# Designing a minibinder for the ascorbate-specific PTS system EIIA component

The target is the ascorbate-specific PTS system EIIA component from Bacillota.

Target sequence: MLSTIVKPEYIQLKQEVHSFEEAIELAMSPLLKGGAVTQEYVKKVMEIYKETGPYIVITKHVALPHAPTEYGALATAMGITTLKVPVESGHETNDPVRYLFSLSAADGEKHLKALSELVAFLSDDKFLTMLDNATTKEEIINYIKKEEGNE

Starting binder sequence: SVVDPQIAMIKRKYDAIKDRLPQEDKEDFEFNLKFLEDNKDDPKIAKRDVILHMVMLSMSIANL

Modelled complex:
């Protein structure tokens, strides 16, 4: 479940950045500080973006920064970062990016279920509206838990 | 269909990398793409599955 891998300390609201590269670093920072990923993992996320382009921008306004587990995903975790001013990633149709869901995928089955839930949330326009209106990290966690309790 | 441009983009991005993917990843991607194409007139399924395909591509690219 998404609510088991997202914590208040992994949530950063209305952050200021000046580039998509800065946004990636910022989005990974709580997972690094919390011990869910290594610095090598964060570096690899950036390298993949620079080498392959903005494939991590998975839908309108939304990025999913991640790298292979072997580069230092130590615990399965997801960060949520929203930007005060959105940034350009270079994606042909999904820019600008305002929301980043940083992922550490250390546990195959657990993160697959969480990703499936994230996709379902992102397909519902109410989810991003909730993120924009939330003033506390707890509002976001409570929204996710409530929706998971509904069928 | 509203998602036809996104499906075309997904196919282009997949075609660019598919020869580098494991056979299991190619089979999974193509199965799910056919499901999306068969259901693209259902807005809820189509929107969800476009996002899912972009996630799948993003995960596959990371492992190349």
């Amino acid at each position: 479940m998404l609510s088991t891998i997202v914590k208040p300390e992994y949530i950063q609201l209305k952050q200021e950045v000046h580039s998509f590269e800065e946004a990636i670093e910022l989005a990974m920072s709580p997972l690094l500080k919390g011990g869910a990923v290594t610095q090598e993992y964060v570096k690899k996320v950036m390298e993949i973006y620079k080498e392959t382009g903005p494939y991590i921008v998975i839908t309108k306004h939304v990025a999913l920064p991640h790298a292979p587990t072997e580069y230092g995903a130590l615990a399965t975790a997801m960060g949520i970062t929203t930007l005060k001013v959105p940034v350009e990633s270079g994606h042909e149709t999904n820019d600008p990016v305002r929301y980043l869901f940083s992922l550490s995928a250390a546990d195959g089955e657990k993160h697959l279920k969480a990703l499936s839930e994230l996709v379902a949330f992102l397909s519902d326009d109410k989810f991003l509206t909730m993120l924009d209106n939330a003033t506390t990290k707890e509002e976001i966690i409570n929204y996710i838990k409530k929706e998971e309790g509904n069928e | 269909s509203v998602v036809d441009p996104q499906i075309a983009m997904i196919k282009r991005k997949y075609d660019a990398i598919k020869d580098r993917l494991p056979q299991e990843d190619k089979e999974d991607f193509e199965f799910n793409l056919k499901f999306l194409e068969d259901n693209k007139d259902d807005p809820k399924i189509a929107k969800r599955d476009v996002i899912l395909h972009m996630v799948m591509l993003s995960m596959s690219i990371a492992n190349l």

Every structure and binding outcome here comes from computation rather than experiment.

## M9E/K13L/M54K/S58I

Does mutating the starting binder with M9E/K13L/M54K/S58I help or hurt?

Prediction: It hurts badly, so the starting design remains the running best.

Binder Ser58 hydrogen-bonds to the target's His66 and Tyr55 backbone. Isoleucine packs against both but, lacking a hydroxyl, keeps only its own backbone bond to His66. New hydrogen bonds, from binder Glu9 to target His91 and from binder Lys54 to the target backbone at Val57 and Ile58, apparently cannot compensate.

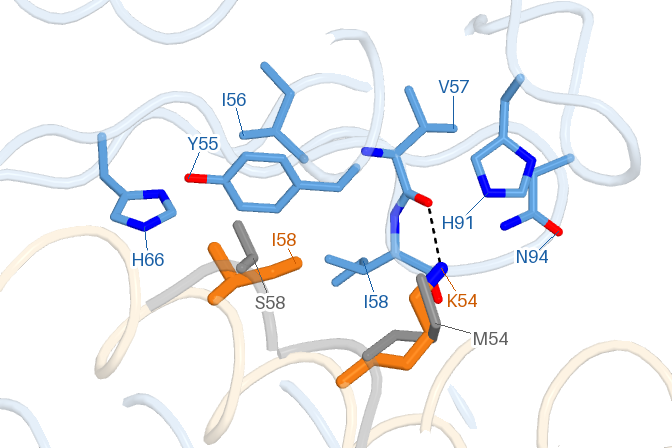
S58I and M54K near target Tyr55, Ile58 and His66, with old side chains gray, new ones orange and target residues blue. Throughout, dashed lines are the polar contacts of just the one model drawn; the description keeps to bonds found in a majority of the models.

## V55I/S58I/I61R

What does V55I/S58I/I61R mean for target engagement?

Prediction: Probably much weaker engagement.

The variant cannot be placed reliably on the target. It removes the binder's Ser58 hydroxyl and puts a charge where Ile61 rested against target Thr52 and Tyr55; either could contribute.

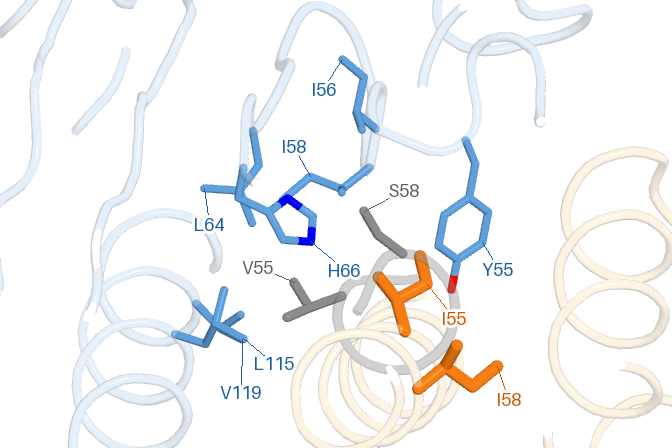
V55I and S58I near target Ile58, Leu64 and His66.

## M9Q/K13L/L52K/N63H

Is M9Q/K13L/L52K/N63H an improvement or a regression from the running best?

Prediction: Neither; it performs on par.

Binder His63 picks up target Pro68 as binder Ala62 lets go. The binder's Leu13 preserves packing against target Tyr55, while its Gln9 only grazes the loop Met9 contacted. Gains and losses may cancel.

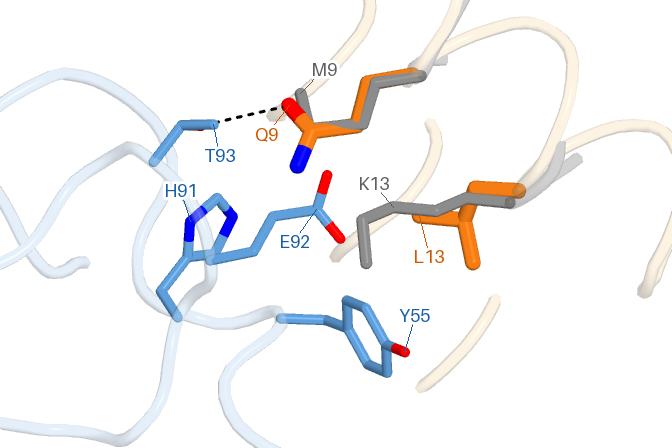
M9Q and K13L near target Tyr55, His91 and Glu92.

## M59F

Is M59F a good idea or a bad idea for binding?

Prediction: A good idea; predicted affinity rises, and M59F is carried forward.

On binder helix 3, Met59 packs only against target His66. Phenylalanine also reaches target Leu103 and Leu115, suggesting that its ring fills this largely nonpolar site better. The gain comes despite binder Ser58 losing its bond to the target's Tyr55 backbone.

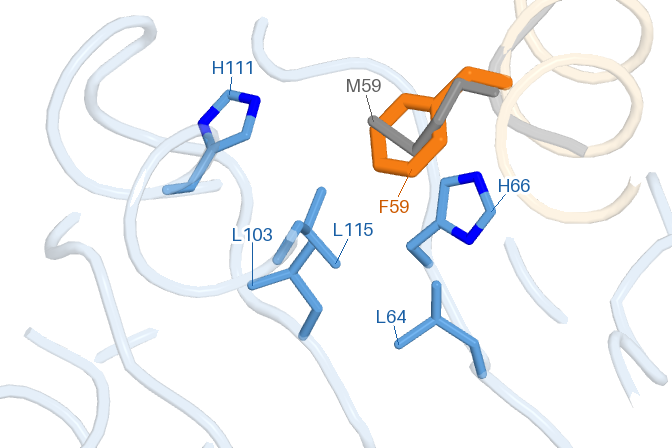
M59F near target His66, Leu103 and Leu115.

## R12Y

How does R12Y change binding?

Prediction: It leaves modelled binding about as is.

On binder helix 1, tyrosine gives up Arg12's salt bridge to target Glu92. The binder's neighboring Lys13 takes over that pairing, possibly cushioning the loss.

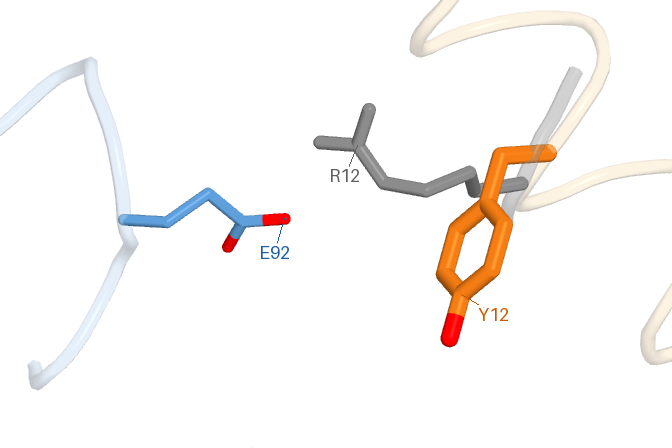
R12Y near target Glu92.

## K13L/S58V/A62M

Does K13L/S58V/A62M help or hurt?

Prediction: It hurts severely.

No dependable binding arrangement emerges, leaving the cause uncertain. Binder Ser58 again becomes branched and nonpolar, and methionine adds bulk where binder Ala62 met target Pro68.

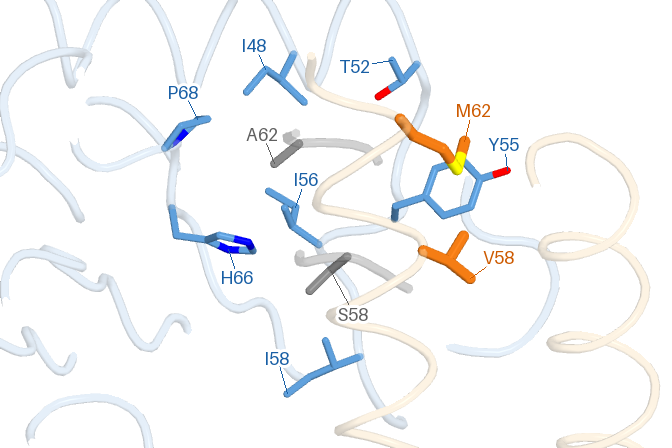
A62M and S58V, overlaid on the earlier design's pose, near target Tyr55, His66 and Pro68.

## I51L

What does I51L mean for target engagement?

Prediction: Probably much weaker engagement.

Ile51 on binder helix 3 nestles against target Thr59, Val119, Leu122 and Ser123. Leucine trades target Ser123 for Ile58, and binder Ala62 shifts from target Pro68 to Ile48. Since leucine and isoleucine differ only in branching, shape seems to matter here, perhaps by setting how the helix sits.

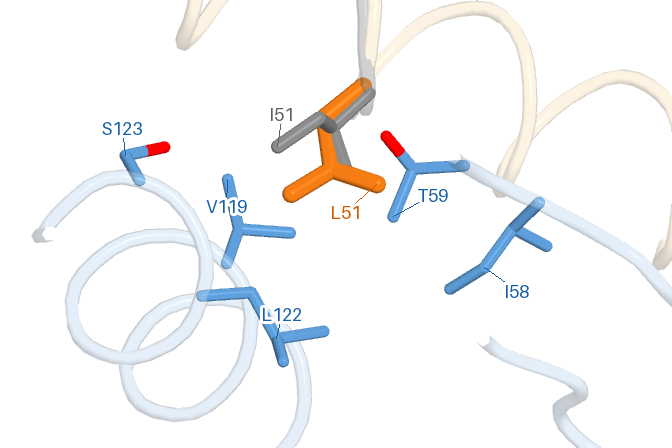
I51L near target Ile58, Val119, Leu122 and Ser123.

## K13R/V55M/F59S

Is K13R/V55M/F59S an improvement or a regression from the running best?

Prediction: A large regression.

Binder Ser59 loses the ring's packing against target His66, Leu103 and Leu115, a plausible cause. Binder Met55 reaches target Leu115, Leu118 and Val119 but leaves Leu64, and K13R gives up target Tyr55, so the blame may be shared.

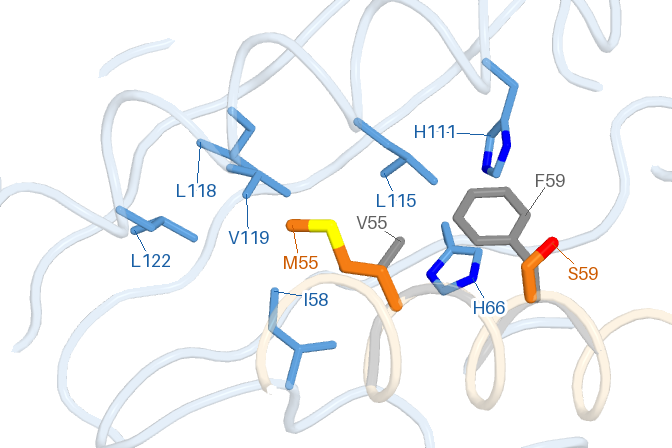
V55M and F59S near target Ile58, His66 and Leu115.

## A62E

Is A62E a good idea or a bad idea for binding?

Prediction: Neither, really. Computed binding holds steady.

Near the end of binder helix 3, glutamate keeps alanine's contact with target Pro68 and adds Ala67. There seems to be room, but the charge finds no partner.

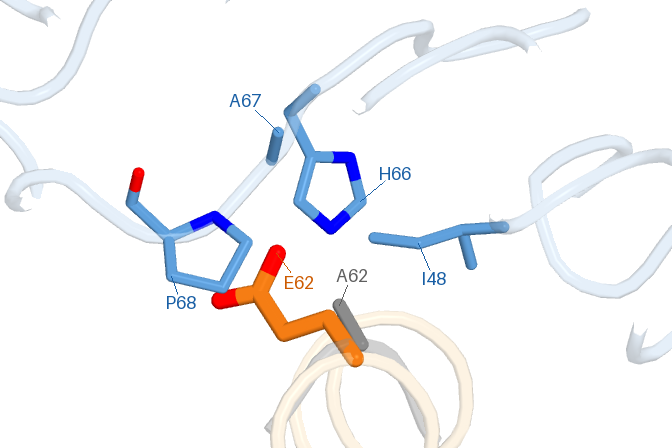
A62E near target Ala67 and Pro68.

## H53L/V55I/I61V

How does H53L/V55I/I61V change binding?

Prediction: It boosts predicted binding, and all three mutations join M59F in the running best.

Binder Ile55 still meets target Ile58 and Leu64, binder Val61 still meets target Thr52 and Tyr55, and binder Leu53 makes no lasting contact. Elsewhere, the binder's Leu57 gains packing against target Tyr55, and its Lys13 backbone hydrogen-bonds to that tyrosine. Redistributing nonpolar bulk may improve the fit, though no single mutation can be credited.

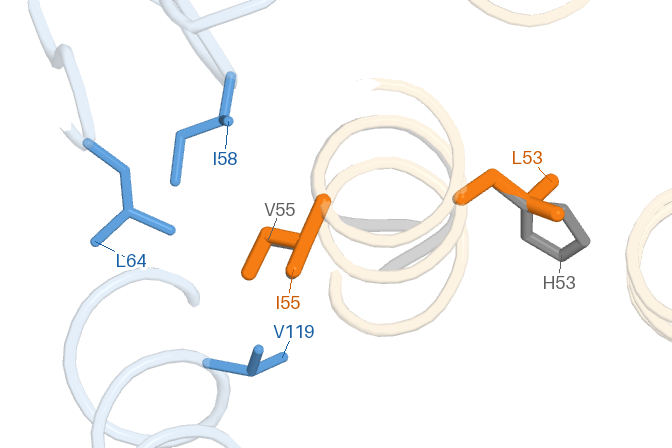
V55I and H53L with target Ile58, Leu64 and Val119.

## R12M/I51V/F59V

Does R12M/I51V/F59V help or hurt?

Prediction: It hurts.

Binder Val51 keeps isoleucine's partners, but Val59 falls short of target Leu103 and Leu115, and R12M removes a salt bridge to target Glu92. Since replacing Arg12 was tolerated earlier, the missing ring is a likelier cause.

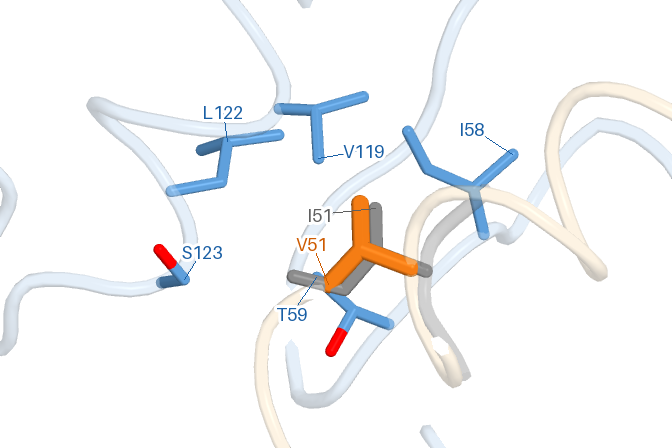
I51V near target Thr59, Val119 and Leu122.

## A16R/M54L/F59W

What does A16R/M54L/F59W mean for target engagement?

Prediction: Probably far weaker engagement.

Binder Trp59 keeps phenylalanine's partners and adds target Ala105 and His111. Binder Leu54 still meets target Ile58, while binder Arg16 only brushes target Tyr55. These contacts do not explain the drop, although binder Lys13 loses its recently gained ones, hinting at a disturbed fit.

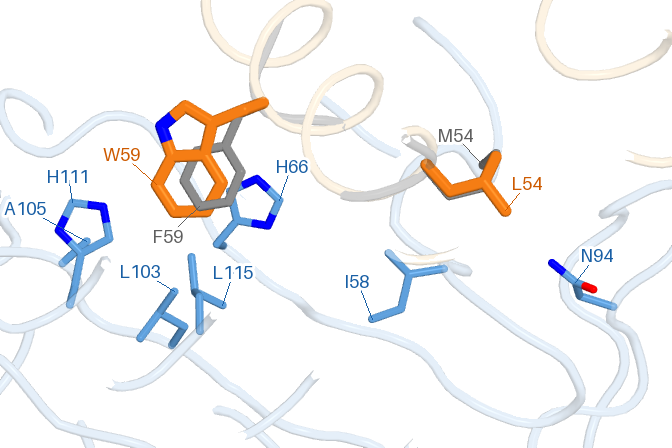
F59W and M54L near target Ile58, His66 and His111.

## M9Q

Is M9Q an improvement or a regression from the running best?

Prediction: Neither; the two are about level.

Binder Met9 lies against the target loop of His91, Glu92 and Thr93. Glutamine's amide hydrogen-bonds to the latter two, but binder Lys13 loses target Tyr55 and His91, possibly offsetting that gain.

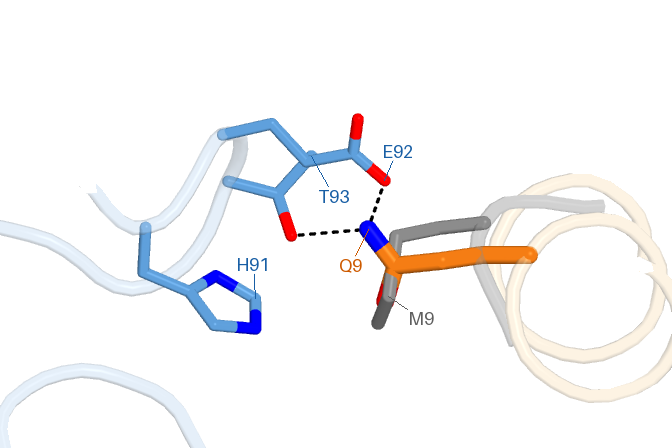
M9Q near target His91, Glu92 and Thr93.

## M9Q/D15N/D49Q/L52K

Is M9Q/D15N/D49Q/L52K a good idea or a bad idea for binding?

Prediction: A good idea; expected affinity rises, and all four mutations are carried forward.

Binder Gln9 bonds to the same loop, though alone it made little difference. The binder's Asn15 and Gln49 make no persistent contact, and its Lys52 only skims target Val119. Elsewhere, Asp25 on binder helix 2 gains a salt bridge to target Lys110. Removing two acids and adding a lysine may improve the overall electrostatics, but no variant isolates that effect.

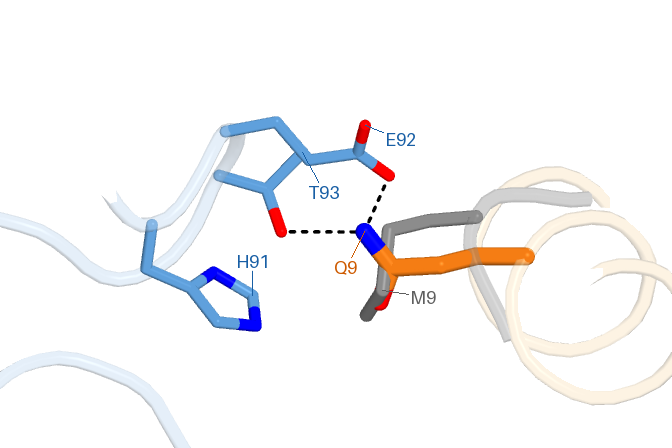
M9Q beside target His91, Glu92 and Thr93.

## R12H

How does R12H change binding?

Prediction: It leaves computed binding essentially unchanged.

Binder His12 loses arginine's salt bridge to target Glu92, and nothing replaces it, suggesting that this pairing contributes little.

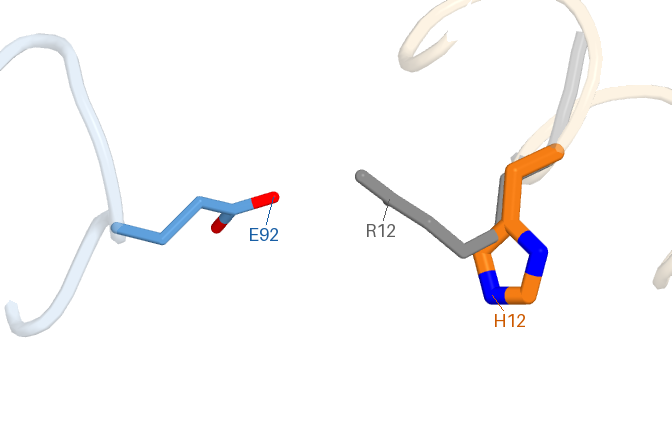
R12H near target Glu92.

## R12S/F59Y/A62E

Does R12S/F59Y/A62E help or hurt?

Prediction: It hurts.

Binder Tyr59 keeps target His66 and Leu115 but loses Leu64, Leu103 and Glu109; its hydroxyl may suit the nonpolar site poorly. Salt bridges to target Glu92 and Lys110 also disappear, and a new hydrogen bond from binder Glu62 to target His66 does not rescue the variant.

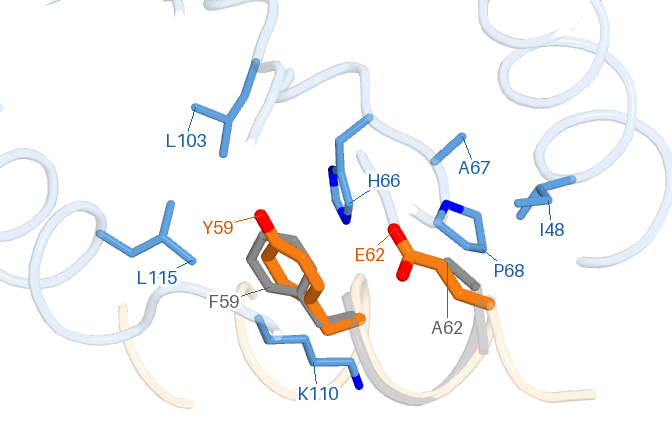
F59Y and A62E near target His66, Pro68 and Leu103.

## K47Y

What does K47Y mean for target engagement?

Prediction: Probably no change in engagement.

Lys47 on binder helix 3 touches target Ser123 and forms a salt bridge with Asp125. Tyrosine merely grazes that serine, so this charge pair also looks dispensable.

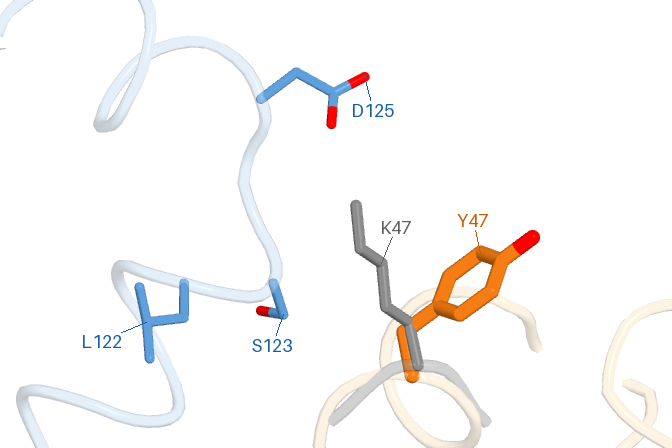
K47Y near target Ser123 and Asp125.

## M9Q/D15N/D49Q/L52K/H53L/V55I/M59F/I61V

The overall best design carries these mutations and is predicted to bind far better than the start, with a confidently modelled interface.

Final sequence: SVVDPQIAQIKRKYNAIKDRLPQEDKEDFEFNLKFLEDNKDDPKIAKRQVIKLMIMLSFSVANL

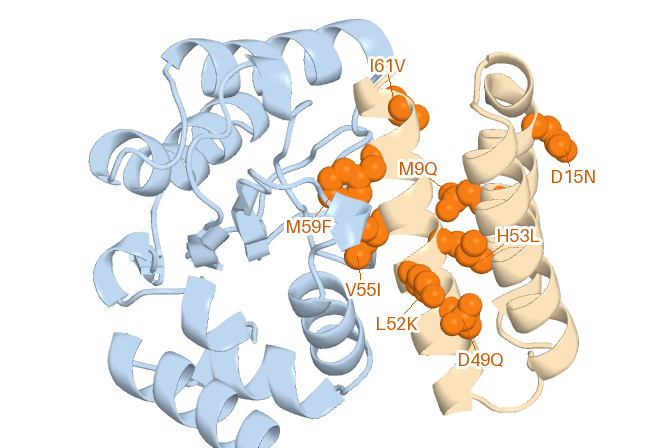
The final complex, with the target pale blue, the binder pale orange and side chains that differ from the start as orange spheres.

## What this target wants from a binder

The predictions favor a closely fitted, largely nonpolar face on binder helix 3. Single mutations give the clearest evidence: phenylalanine at 59, against target His66, Leu103 and Leu115, and isoleucine rather than leucine at 51, against target Val119 and Leu122. In the best design, binder Met54 and Ile55 cover target Ile58, while binder Ser58, Val61 and Ala62 meet target Tyr55.

They also favor keeping binder position 58 small and polar and avoiding serine, valine, tyrosine or tryptophan at 59, although those lessons rest on combined mutations. The binder's edges look more forgiving: position 9 accepts methionine or glutamine, 62 accepts alanine or glutamate, and the salt bridges from 12 and 47 can each be lost at little predicted cost.